# Tuning a nanobody against a fucolectin-4-like protein

Target, a fucolectin-4-like protein from Cyprinoidei (possibly a single domain): MLGSCTHTAGDNPWWRLALKEVHKVIRVSITNRGDCCAERIIGAQIRIGNSLANNGNSNELTAIFDFIQSGETKTFDFKPVKGRFVNIFLPGQGKYLTLCEVNVFAVKETPECSCVSN

Starting nanobody: EVQLVESGGGLVQPGGSLRLSCAASGVTSSNSIVGWFRQAPGKGREFVATHEGVGKLKRTNYADSVKGRFTISRDNAGNSVYLQMNSLRAEDTAVYYCLFVIFEDDNFTIAYNYWGQGTQVTVSS

Predicted structure:
């Protein structure tokens, strides 16, 4: 149970999922730690895009966390955002980014859309 | 230097009301998440309410246990946050802390968290 969470400590910690190709990302869900320190996630951001500038943390801001209750899962639904990098980014010094579950819901682009964009 | 001063706590009977204030000084940015948390003896710090004002992102959120009874608000300048607490119950007894998460840059990549020292609310007959 304790080993199911990722913990990143330090200045401006972040987590990233790199998709093999560009997708339309429609939903992200985040499960907060259930043992302590639930407030540490406040201010974390979901950033989605195709750039690795600033470790991917300067891509489009799609959501910011105000709070997730201890052990609970928060689901963020938004208009589709195209990208292959999905970052969870917690700016600030001496921060702790703890993520016990992250689920990213994305759809592939339609074949017609792929043909047109090339 | 940012400083937070909470006030408005006290002793009140069940069903009563209190209004907590948290005044921030030294704040140079209006992009922030502000909120209230509480801690009863022997328990962890519990979420109460937040008000998000970060760029175009505006949102309030409340713990289920206080919805309909508590209201968070800010002054026009955003340097003070308030918690109006109505229909108080014994289980609302706690030290209440304000939190400011302040973003110093236009892209919200530089952030600082500030906590107040707390104000005691006691609900007792």

The site is a stretch of strands and loops. The target offers hydrophobic side chains at I42, L61, I64, F67, F89 and P91, interspersed with polar Q45 and charged R47, D66, K74 and K95. The binder's CDR2 lies over target L61, I64 and D66, its CDR3 reaches target Q45, R47, P91 and K95, and its framework covers target I42 and F67.

Numbering is sequential along each chain, with no antibody scheme. All structures and outcomes here are computed rather than measured, so real binding may differ.

## 1. L57V and R59I

The forecast for L57V with R59I is a large affinity loss. In the starting CDR2, L57 rests against target L61 and I64, while R59 sits near another positive charge, target K74. Isoleucine removes that possible repulsion, but valine shortens a hydrophobic contact, and the variant cannot be placed reliably on the target. Either change could be responsible.

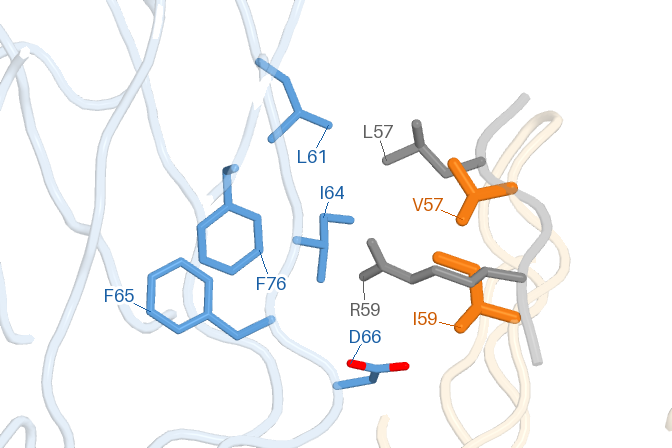
R59I and L57V near target L61, I64, F65, D66 and F76, with old side chains gray, new ones orange and target residues blue. Throughout, dashed lines are the polar contacts of just the one model drawn; the description keeps to bonds found in a majority of the models.

## 2. T50H and I110M

With T50H and I110M, predicted binding comes out far weaker than for the starting design. T50 in CDR2 touches and hydrogen-bonds to target D66, whereas I110 in CDR3 only grazes target P91. A histidine ring may be too bulky for the threonine's spot, though there is no dependable complex to check that against.

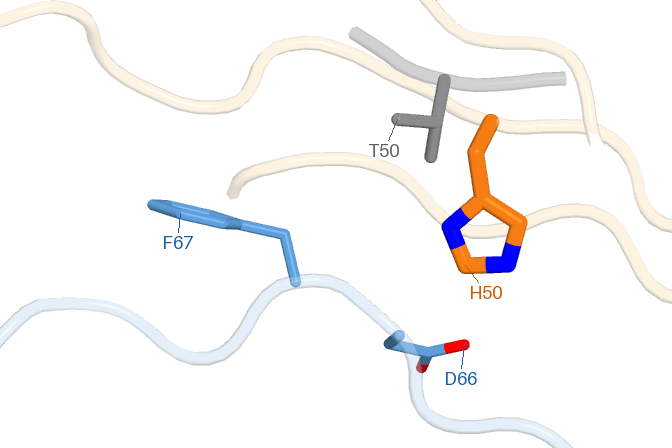
T50H beside target D66 and F67.

## 3. L57I and F108I

Versus the starting design, L57I with F108I is expected to bind far worse. Binder L57 and the CDR3 residue F108 both lean on target L61, and the F108 backbone hydrogen-bonds to target Q45. Both replacements are hydrophobic, yet the binding mode becomes uncertain, which suggests that shape matters at one or both positions.

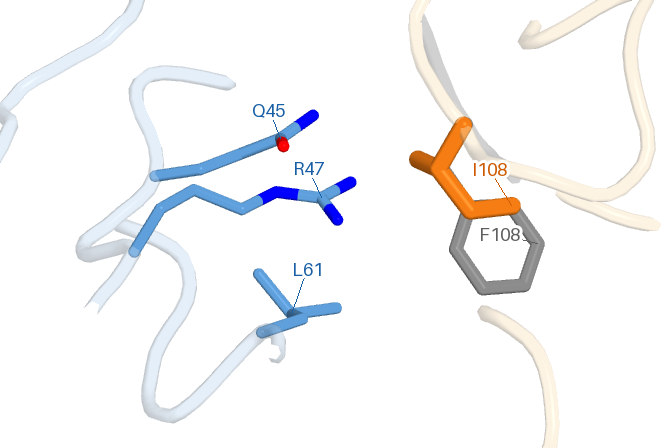
F108I with target Q45, R47 and L61.

## 4. T50R and N107R

The T50R and N107R variant is predicted to be much less able to bind than the starting design. Arginine at binder position 50 could in principle pair with target D66, but it is far longer than threonine. In CDR3, N107 hydrogen-bonds to target R47 through both backbone and side chain, so arginine there would bring like charges together. Crowding and repulsion are plausible, although no trustworthy pose emerges to confirm either.

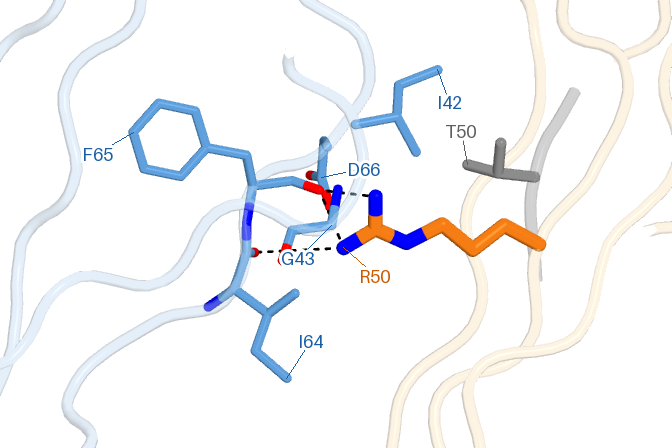
T50R among target I42, G43, I64, F65 and D66.

## 5. L57V and F108Y

Against the target, L57V with F108Y performs far worse in the prediction than the starting design. Both original side chains meet target L61. Valine has less reach, tyrosine adds a hydroxyl, and the binder no longer settles into a clear position. L57V now appears in two large losses, which casts suspicion on it without isolating it.

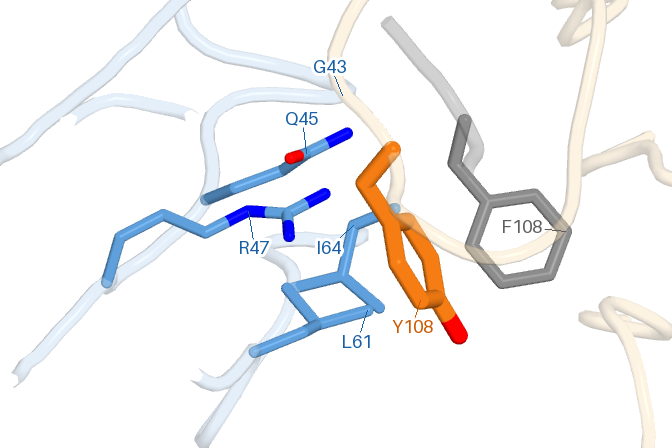
F108Y, overlaid on the earlier design's pose, with target G43, Q45, R47, L61 and I64.

## 6. T50E and I110V

T50E with I110V is flagged for a large predicted drop in affinity. Glutamate puts a negative charge where binder T50 hydrogen-bonds to the acidic target D66, while valine trims a marginal contact with target P91. Repulsion is the natural guess, but the modelled complex is too uncertain to show it.

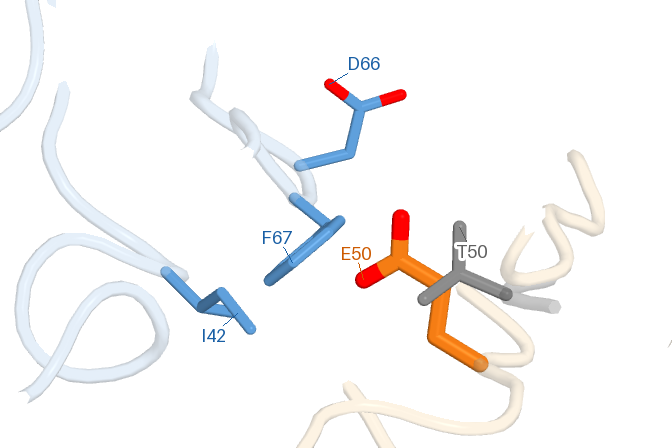
T50E near target I42, D66 and F67.

## 7. F108Q and I110Y

With F108Q and I110Y, computed binding is far weaker than for the starting design. Glutamine removes the aromatic ring that covers target L61, and tyrosine adds a large ring near target P91. Lost packing or added bulk could unsettle CDR3, but no reliable placement is available to tell them apart.

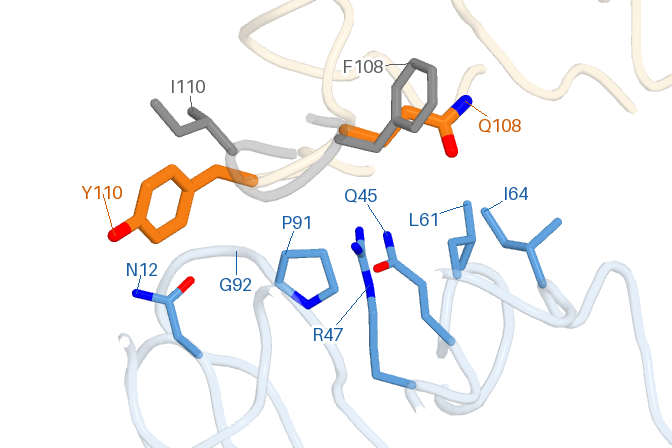
F108Q and I110Y, overlaid on the earlier design's pose, with target N12, Q45, R47, L61, I64, P91 and G92.

## 8. A111H

Compared with the starting design, A111H is expected to bind far worse. The methyl group of A111 in CDR3 sits directly against target P91. This change alone is enough to lose a convincing complex, probably because the spot has little room for a ring.

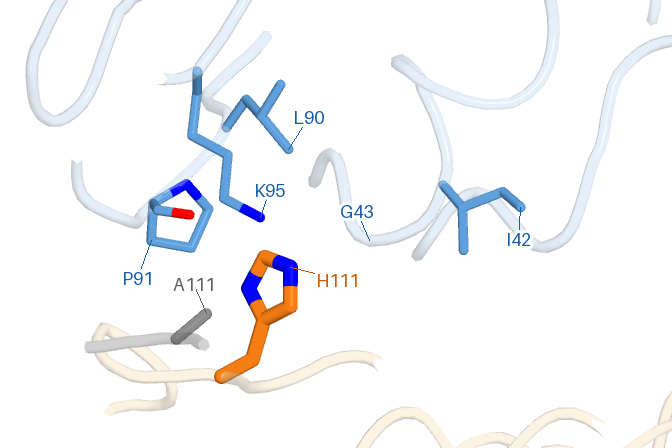
A111H among target I42, G43, L90, P91 and K95.

## 9. L57S and F103N

L57S with F103N is predicted to leave the binder much less able to bind. In the starting design, L57 touches target L61 and I64, and F103 in CDR3 also meets target I64. Smaller polar residues would plausibly leave this hydrophobic patch poorly covered, though the variant's own contacts cannot be read with confidence.

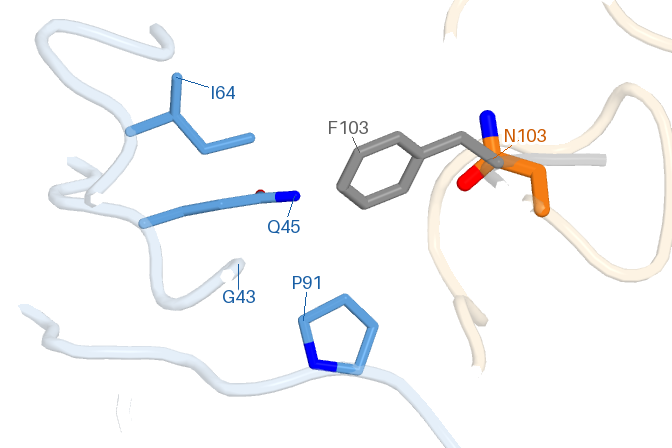
F103N, overlaid on the earlier design's pose, with target G43, Q45, I64 and P91.

## 10. L57F

Against the target, L57F performs far better in the prediction than the starting design. Leucine reaches target L61 and I64; phenylalanine keeps both and adds target T62 and A63. The likely benefit is a broad, flat ring lying along more of the strand.

Elsewhere, binder R59 comes to rest against target D66. The binder also gives up the T50 hydrogen bond to that aspartate, the I33 contact with target I64 and the L99 contact with target I42, so these appear dispensable here. L57F is carried forward as the best design so far.

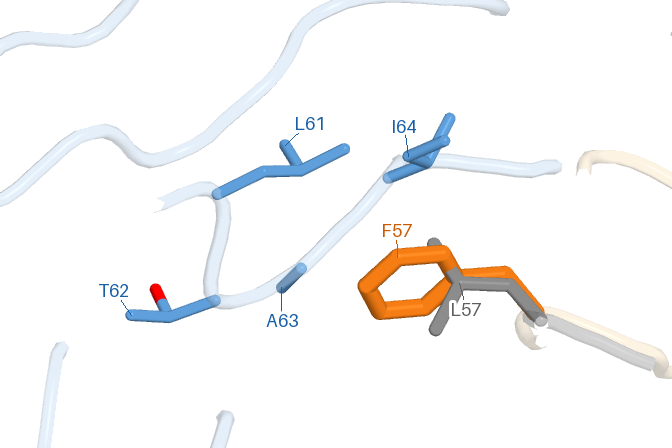
L57F along target L61, T62, A63 and I64.

## 11. R59G and F103V

The forecast for R59G with F103V is a large affinity loss relative to the best design so far. In that design, binder R59 forms a salt bridge with target D66 and a hydrogen bond to the backbone of target I64, while binder F103 only brushes target G43, Q45 and P91. Glycine cannot supply the arginine's interactions, making it the likelier cause, but the changes come together and yield no well-defined complex.

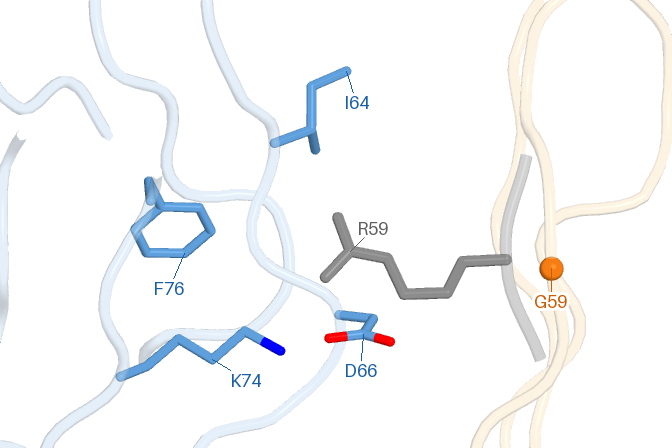
R59G, overlaid on the earlier design's pose, with target I64, D66, K74 and F76.

## 12. I102V and N113T

With I102V and N113T, predicted binding comes out stronger than for the best design so far. Both lie in CDR3. Position 102 makes no consistent target contact before or after, and T113 keeps the hydrogen bond that asparagine makes to target K95. Binder L99 regains its contact with target I42, which might reflect a subtle loop adjustment, but the edited residues' own contacts do not explain the gain. Both changes are kept.

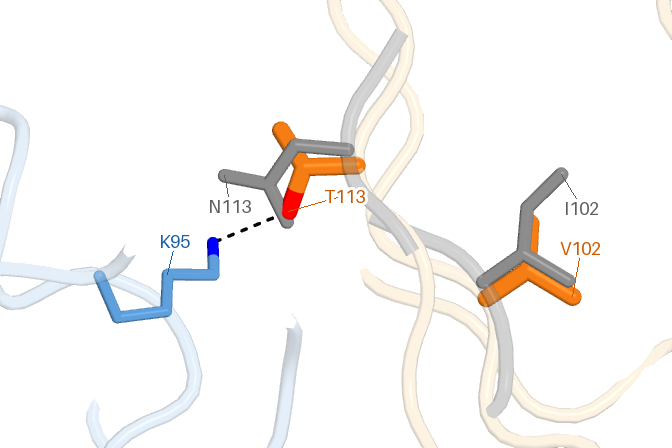
N113T and I102V with target K95.

## 13. E52L and F108Y

Versus the best design so far, E52L with F108Y is expected to bind better. E52 in CDR2 touches target I64 but holds a negative charge near target D66. Leucine keeps the contact and drops the charge, which should suit this spot. Binder Y108 behaves like the phenylalanine, meeting target L61 and bonding to target Q45 through its backbone.

The chemistry points toward E52L, though the pair shares the credit. Tyrosine is evidently acceptable here, adding to the suspicion of L57V in variant 5. Both changes are carried forward.

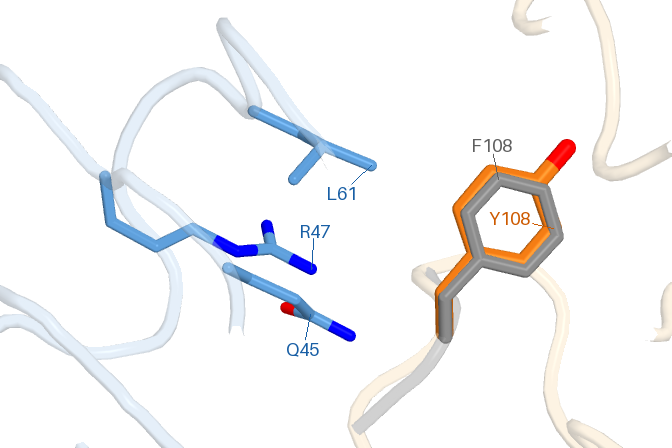
F108Y beside target Q45, R47 and L61.

## 14. Y108F and T113D

The Y108F and T113D variant is predicted to be about as able to bind as the best design so far. Phenylalanine preserves the contacts with target Q45 and L61, and aspartate turns the hydrogen bond to target K95 into a salt bridge. Meanwhile, binder F57 loses target A63 and binder L99 loses target I42. The effects may cancel, or each may be small. Neither change is kept.

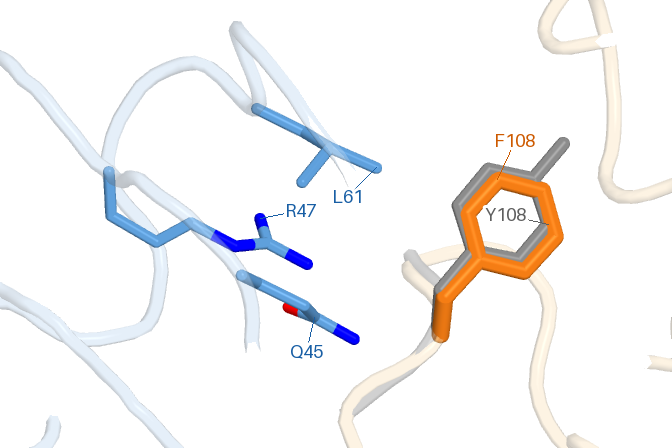
Y108F beside target Q45, R47 and L61.

## 15. R59E and Y108Q

Against the target, R59E with Y108Q performs worse in the prediction than the best design so far. Glutamate gains a salt bridge to target K74, but it loses the bond to the target I64 backbone and faces target D66 with a like charge. Glutamine keeps the backbone bond to target Q45 but loses contact with target L61.

New hydrogen bonds from binder T50 and N61 to target D66, plus a contact there from binder I33, apparently do not compensate. Either change could drive the loss, and both are dropped.

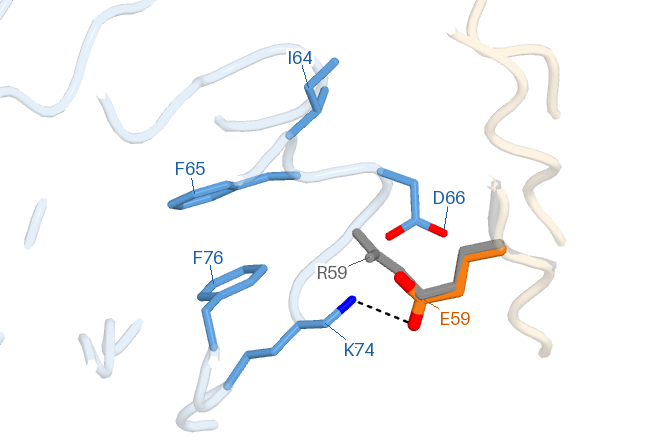
R59E among target I64, F65, D66, K74 and F76.

## 16. A111S

The forecast for A111S is essentially unchanged affinity relative to the best design so far. Serine sits against target P91 as alanine does, although binder L99 loses touch with target I42. Together with the histidine result on the starting design, this suggests that small size matters more here than strict hydrophobicity. Alanine stays.

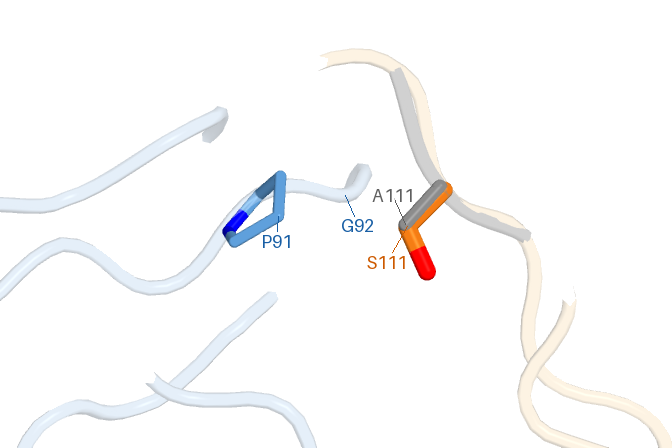
A111S next to target P91 and G92.

## What this target wants from a binder

The best design overall is variant 13, which carries E52L, L57F, I102V, F108Y and N113T. It is predicted to bind far better than the start, with a confidently modelled interface.

Final sequence: EVQLVESGGGLVQPGGSLRLSCAASGVTSSNSIVGWFRQAPGKGREFVATHLGVGKFKRTNYADSVKGRFTISRDNAGNSVYLQMNSLRAEDTAVYYCLFVVFEDDNYTIAYTYWGQGTQVTVSS

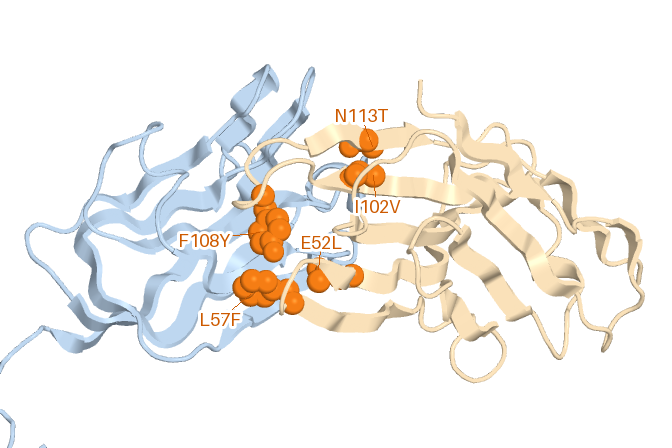
The whole final complex, with the target pale blue, the binder pale orange and side chains that differ from the start as orange spheres.

The predictions favor hydrophobic cover over the target strand from L61 to I64. The clearest evidence is phenylalanine at binder position 57, the only improvement traced to a single change. Binder L52 and V54 join it on target I64, and either phenylalanine or tyrosine at 108 covers target L61. Binder F37, F47, L99 and T109 cover target I42, F67 and F89 between them, but are never varied.

Around that core, the favored polar pairings are binder R59 with target D66 and the I64 backbone, binder N107 with target R47, and a hydrogen-bonding residue such as threonine at 113 with target K95. Binder position 111 does best with a small side chain, alanine or serine, against target P91.

The predictions argue against a bulky residue like histidine at binder position 111. More tentatively, because the evidence comes from paired changes, they disfavor small or beta-branched residues at 57, large or charged residues at 50, nonaromatic residues at 108, loss of R59, and negative charge near target D66.